The target is the bacterial 3-deoxy-D-manno-octulosonate 8-phosphate phosphatase KdsC.

Target sequence: MKNKIKNIKLIVLDVDGVLTNGKINMDSKGEEIKVFDVQDGYGLVLFKKAGFKTAILSARSAAAVTARAHDLKIDKVYQDAYPKINAYNCLLRDFQLTDEEVCFIGDDLPDLAVLRRVGLAVGVPNAVKEVHEVAHYVTQNAGGAGAVREVVELILKTQGKWEEILQSL

Starting nanobody, numbered sequentially rather than by an antibody scheme: EVKLVESGGGLVQPGGSLRLSCAASGSTAFIQVRGWYRQTPGKQRDLVADIALYGRTEYGDSVKGRFTISRDNTKNTVYLQMNSLKPEDTAVYYCYGFDSYAREYWGQGTQVTVSS

The two are predicted to dock like this:
Amino acid sequence: MKNKIKNIKLIVLDVDGVLTNGKINMDSKGEEIKVFDVQDGYGLVLFKKAGFKTAILSARSAAAVTARAHDLKIDKVYQDAYPKINAYNCLLRDFQLTDEEVCFIGDDLPDLAVLRRVGLAVGVPNAVKEVHEVAHYVTQNAGGAGAVREVVELILKTQGKWEEILQSL
Amino acid sequence: EVKLVESGGGLVQPGGSLRLSCAASGSTAFIQVRGWYRQTPGKQRDLVADIALYGRTEYGDSVKGRFTISRDNTKNTVYLQMNSLKPEDTAVYYCYGFDSYAREYWGQGTQVTVSS
Repeated sequence: MKNKIKNIKLIVLDVDGVLTNGKINMDSKGEEIKVFDVQDGYGLVLFKKAGFKTAILSARSAAAVTARAHDLKIDKVYQDAYPKINAYNCLLRDFQLTDEEVCFIGDDLPDLAVLRRVGLAVGVPNAVKEVHEVAHYVTQNAGGAGAVREVVELILKTQGKWEEILQSL
Repeated sequence: EVKLVESGGGLVQPGGSLRLSCAASGSTAFIQVRGWYRQTPGKQRDLVADIALYGRTEYGDSVKGRFTISRDNTKNTVYLQMNSLKPEDTAVYYCYGFDSYAREYWGQGTQVTVSS
């Protein structure tokens, strides 16, 4: 696993069940509220500070995701991306990266095609069995509750960049 | 910091087998044990085998098909079955793991010697 982590230059995130806890809060007009974890957010800021890229890959679309991605300066945002593998291939071309340089964090069956390709496949504890079985790493923290922050710290610490970033703050 | 309990290793003839184990338990149960790296004098540690919590495996190219890693999650223990051992497999084998803060933990190292 450590050698796979050393190659990572891009983190690609599912939203529902990864950045969030997987619950969908809707009103009668179909307007959606999403709940994000602030430590996940700052983790992604630190990942960018290390010189790396961030992307969101969602099969759904929500204005809350657009707003959060803007707030965090996410480098690429794909919403309404089904099947996810098509948008994933676009990410590789756009960033000029290989599968081995990508970490993907997922939770459900639509994520499997991407999880089987990436250099670091990550599942959350709340993920389905099929995601767990293909994951190189399963976080201890759940989606929407620090899972993304845990993965950022794993990557940066394994690459020897964590202490340098802390000193720059 | 040594947090992991290693066992196995020793001297074996070419073509022989050994089984290593590595556990975290009691006050070290927070460590997720992953597998082994190996090191020969004057060289960097190379991956031998890694196993994910739910069974996905990775092997170094030189050991594929000869070594098998497995885990028992009720004991937080990983096992390395080493078959068809070669003189080139002679090394110190270091068990490793991670905690939820992504801190690394290493065993003290286990000598494996394959010689006629």

All structures and binding changes described here were predicted computationally, not observed experimentally.

## Trial 1: A52S and Y54G

The CDR2 replacements A52S and Y54G made predicted binding much weaker. Ala52 had rested against the target's His136, and Tyr54 against its His132 and Val138. Glycine removed the whole aromatic side chain, a plausible cost, but the variant could not be placed reliably on the target. The starting nanobody remained the working design.

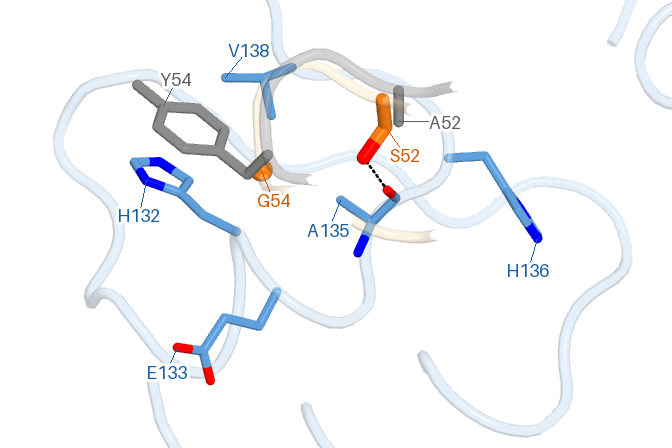
Y54G and A52S near target His132, His136 and Val138, with old side chains gray, new ones orange and target residues blue. The close-ups each come from a single predicted structure, whose polar contacts are dashed; only those that persist from model to model count as bonds in the text.

## Trial 2: Y54T and R56L

Predicted binding fell sharply with Y54T and R56L, and neither was kept. Arg56 had hydrogen-bonded to the target's His136 and Val134 backbone, which a leucine side chain cannot do, and threonine offered less surface than Tyr54. Both losses may have mattered, although the modelled complex was too uncertain to tell.

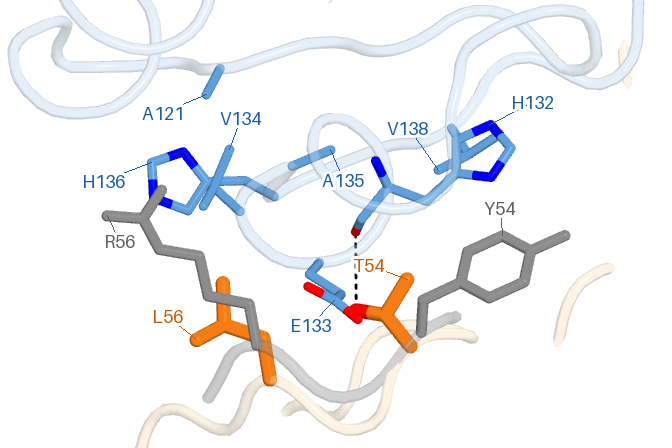
R56L and Y54T beside target His132, Val134, His136 and Val138.

## Trial 3: Q32I and A52E

Combining Q32I in CDR1 with A52E was predicted to be strongly deleterious, so the pair was dropped. Gln32 had only grazed the target's Tyr137 and Val138. A long, charged glutamate may have fitted poorly where Ala52 met target His136, but no dependable binding geometry emerged.

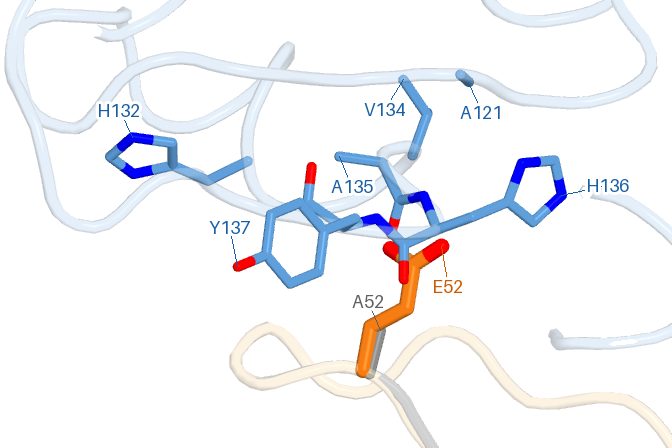
A52E near target His136 and Tyr137, with the variant overlaid on the earlier pose.

## Trial 4: Y54P and S100T

With Y54P and the CDR3 replacement S100T, the modelled interaction got far weaker, leaving the working design as it was. Proline removed the Tyr54 ring and would restrict the loop's backbone, while threonine added a methyl where Ser100 met target Gln140. The variant's placement was again uncertain.

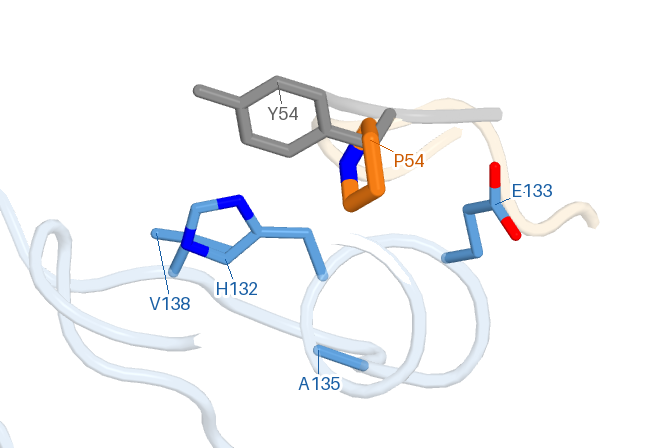
Y54P near target His132 and Val138, with the variant superimposed on the earlier pose.

## Trial 5: A52S and Y54K

A52S together with Y54K greatly reduced predicted binding and was set aside. Lysine is long, but lacks the flat face that Tyr54 had presented to target His132 and Val138. The model found no convincing arrangement, and Ser52 could have shared the blame.

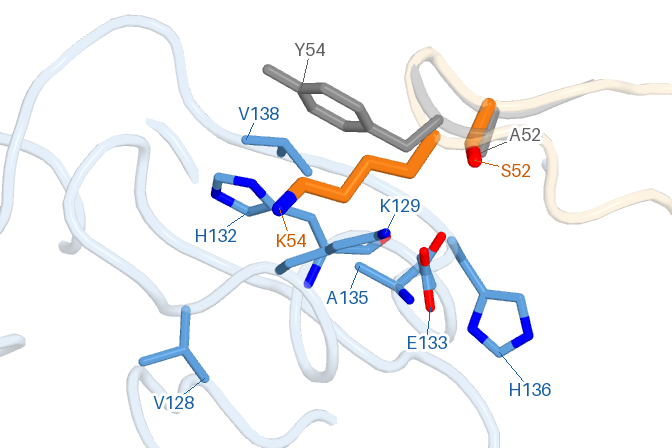
Y54K and A52S near target His132, His136 and Val138, with the variant overlaid on the earlier pose.

## Trial 6: A29S and F30G

The CDR1 replacements A29S and F30G made predicted binding much stronger, and this variant became the working design. Ser29 and Gly30 only brushed target Gln140, as Phe30 had. The main changes lay nearby: Gln32 now packed against target Tyr137 and hydrogen-bonded to the Val138 backbone, and Val33 reached target Met1.

Meanwhile, the binder's Arg34 lost its contacts with Met1 and His136, and its Tyr37 left target Lys2. A more flexible CDR1 may have let the nanobody settle differently, though neither replacement was tested alone.

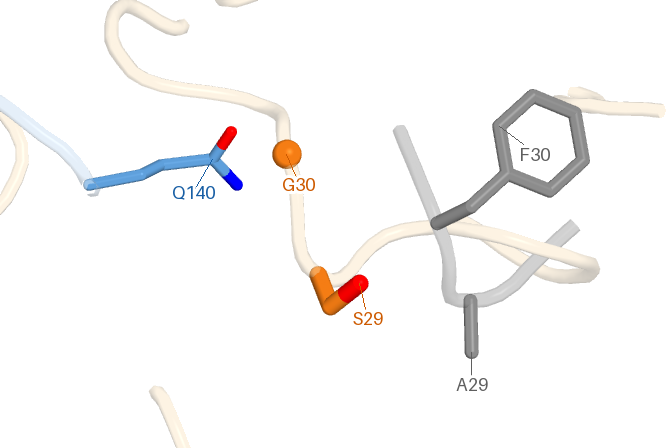
F30G and A29S near target Gln140, with the old binder overlaid on the new pose.

## Trial 7: S29G and Y96W

Predicted binding was far weaker after S29G and the CDR3 replacement Y96W, which were discarded. Trp96 packed more fully against target Met1 and Lys2 than tyrosine had, and Arg34 regained its old contacts. However, the Gln32 bond to target Val138 and the Val33 contact with Met1 disappeared, suggesting that the previous rearrangement had been partly undone.

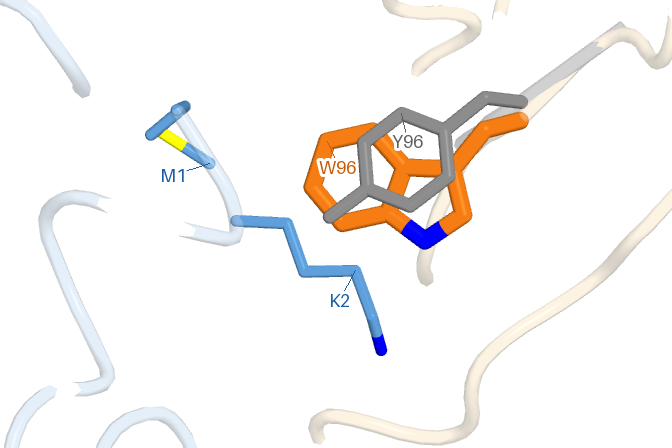
Y96W beside target Met1 and Lys2, with the old binder superimposed on the new pose.

## Trial 8: Y54P and R56M

Y54P paired with R56M caused a large drop in predicted binding and was not carried forward. Pro54 still met target Val138 but no longer His132. Met56 only skimmed the target's Glu133 to His136 stretch, without arginine's hydrogen bonds. Gln32 also lost its bond to Val138, so the disturbance appeared to spread beyond CDR2.

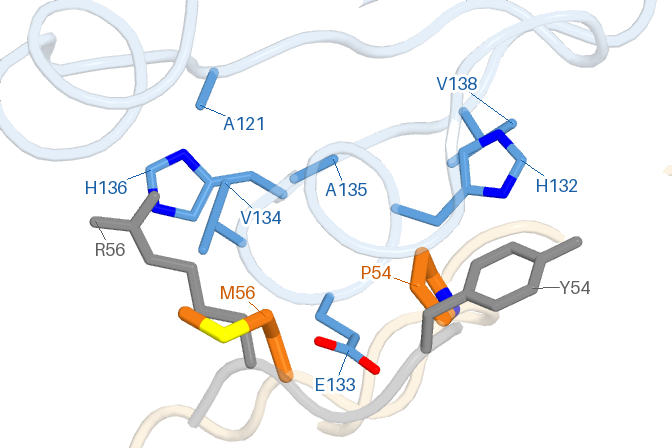
R56M and Y54P beside target His132, Val134, His136 and Val138.

## Trial 9: Y54R and Y96F

The modelled interaction weakened greatly with Y54R and Y96F, and the working design stayed. Arg54 kept the contact with target Val138 and hydrogen-bonded to His132, while Phe96 made no lasting contact. Ala52 came away from target His136, and Phe98 from Lys2. A polar bond may have been a poor substitute for aromatic packing at position 54.

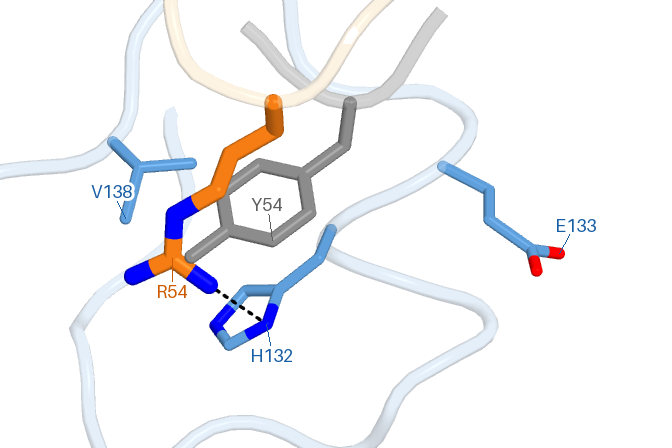
Y54R beside target His132, Glu133 and Val138.

## Trial 10: D50R and E58I

D50R and E58I in CDR2 were predicted to be highly deleterious and were rejected. Glu58 had formed a salt bridge with target Lys4, with Asp50 close by. Removing both negative charges and adding a positive one probably made this patch unwelcoming to lysine, although the variant had no reliable placement.

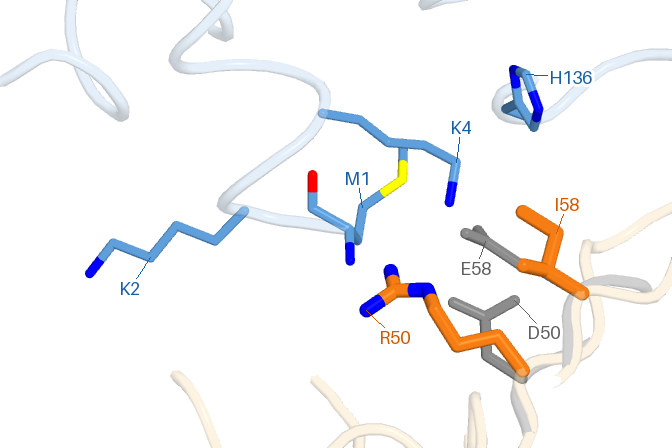
E58I and D50R near target Met1 and Lys4, with the variant overlaid on the earlier pose.

## Trial 11: V33A and R34M

Predicted binding improved with V33A and R34M in CDR1, and both joined the working design. Ala33 packed against target Met1 as valine had, and Met34, like the arginine before it, made no persistent contact. The contacts did not explain the gain, though removing a positive charge near the target's lysine-rich N-terminus might have helped.

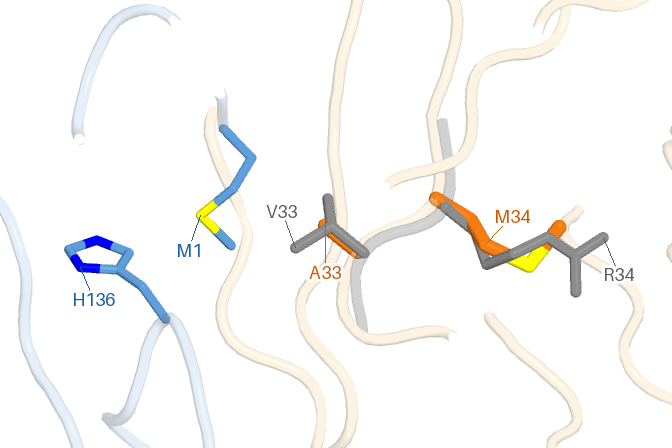
V33A and R34M near target Met1 and His136.

## Trial 12: Q32W and G55H

Q32W and the CDR2 replacement G55H weakened predicted binding and were not retained. Trp32 spread across target Met1, Ile5, His136 and Tyr137 but gave up glutamine's bond to the Val138 backbone. Position 55 stayed clear of the target. Asp50 and Glu58 gained hydrogen bonds to Met1, yet Glu58 lost its Lys4 salt bridge and Arg56 its bond to the target's Leu115 backbone. The added bulk may have displaced better interactions.

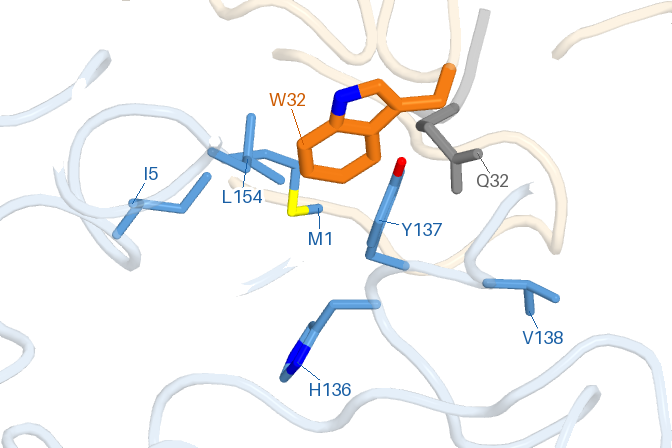
Q32W among target Met1, Ile5, His136, Tyr137 and Val138.

## Trial 13: A33F and F98Y

With A33F and the CDR3 replacement F98Y, predicted binding was reduced, so the working design stood. Phe33 reached target Ile5 as well as Met1. Tyr98 kept the Lys2 contact and hydrogen-bonded to target Thr158, but left Met1, Ile5 and Leu154. Those nonpolar side chains probably suited phenylalanine better, unless the larger Phe33 had crowded the ring out.

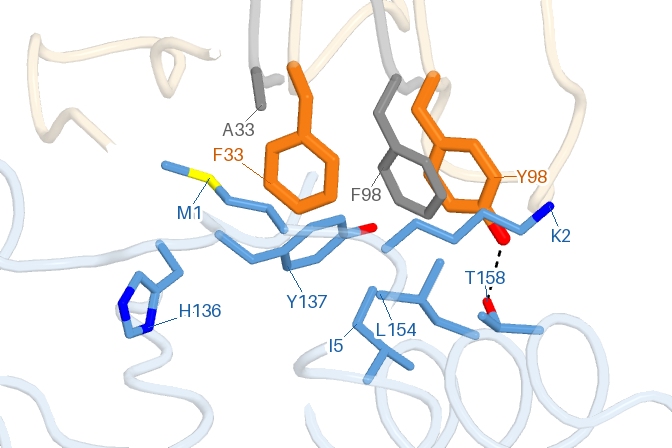
F98Y and A33F among target Met1, Lys2, Ile5, Leu154 and Thr158.

## Trial 14: Y96F and F98M

The modelled interaction got weaker with Y96F and F98M, and both were left behind. Met98 kept phenylalanine's contacts with target Met1, Lys2 and Ile5 but traded Leu154 for Thr158. Phe96 lost tyrosine's light touch on Met1 and Lys2. A flexible methionine may have filled this hydrophobic patch less well than a rigid ring.

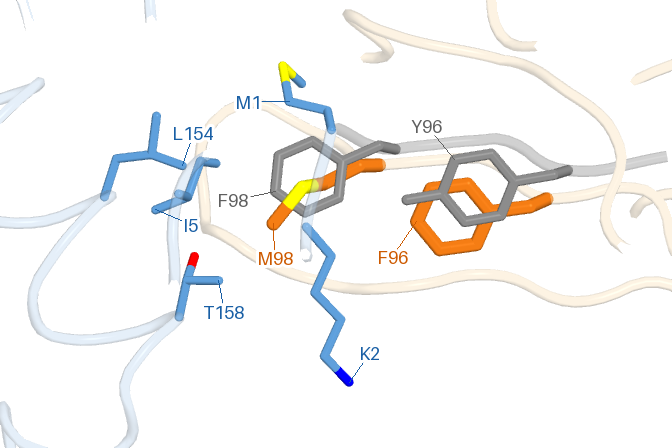
F98M and Y96F near target Met1, Lys2, Ile5, Leu154 and Thr158.

## Trial 15: S29D and L53V

S29D with the CDR2 replacement L53V was predicted to be deleterious, and neither was adopted. Asp29 lost serine's faint contact with target Gln140, while Val53 gained an equally faint one with Val138. These marginal changes offered no clear explanation.

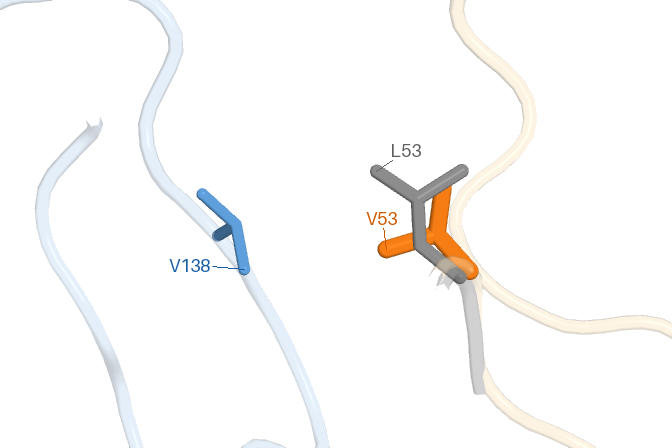
L53V near target Val138.

## Trial 16: Y96H and E104Y

Predicted binding was essentially unchanged by Y96H and E104Y in CDR3, so the working design was kept. Tyr104 gave up glutamate's salt bridge with target Lys2 but still packed against it, and added a hydrogen bond to Thr158. His96 made no lasting contact, and Phe98 shifted from target Lys2 and Leu154 toward Tyr137. The gains and losses apparently balanced.

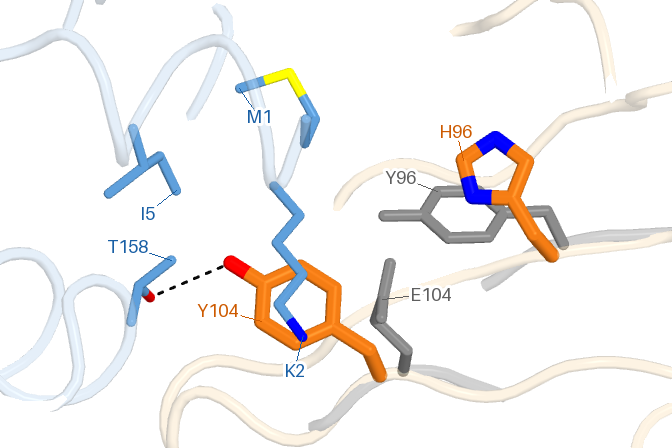
E104Y and Y96H near target Met1, Lys2 and Thr158.

## The final design

The best design came from trial 11 and carried A29S, F30G, V33A and R34M. Its predicted binding was much stronger than the starting nanobody's, with a confidently modelled interface.

Final sequence: EVKLVESGGGLVQPGGSLRLSCAASGSTSGIQAMGWYRQTPGKQRDLVADIALYGRTEYGDSVKGRFTISRDNTKNTVYLQMNSLKPEDTAVYYCYGFDSYAREYWGQGTQVTVSS

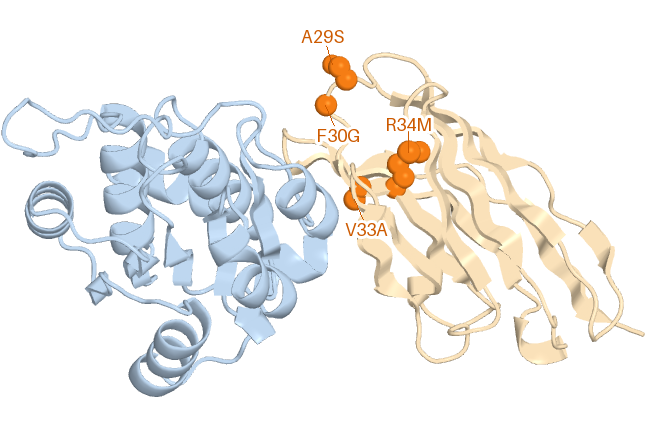
The whole final complex, with the target pale blue, the binder pale orange and side chains that differ from the start as orange spheres.

## What the target wants

Since replacements always came in pairs, preferences at single positions are inferences. In CDR2, the predictions favored a small Ala52 against target His136, an aromatic Tyr54 over His132 and Val138, and Arg56 donating hydrogen bonds to His136 and the backbone of Leu115, Arg116 and Val134. Acidic Asp50 and Glu58 complemented target Lys4.

In CDR1, they favored Ser29 with Gly30, and a small Ala33 against target Met1 with an uncharged Met34. Polar Gln32 bonded to the target's Val138 backbone. In CDR3, hydrophobic Phe98 covered target Met1, Lys2, Ile5 and Leu154, with Ser100 against Tyr137 and Ala102 against Thr158. Glu104 paired with Lys2, although tyrosine was tolerated there alongside His96.

The predictions argued against replacing Tyr54, Arg56 or Phe98, removing the acidic pair near Lys4, or adding large aromatics at binder positions 32 and 33 or tryptophan at 96. Those bulky side chains touched more of the target, but the designs carrying them lost established contacts and were predicted to bind more weakly.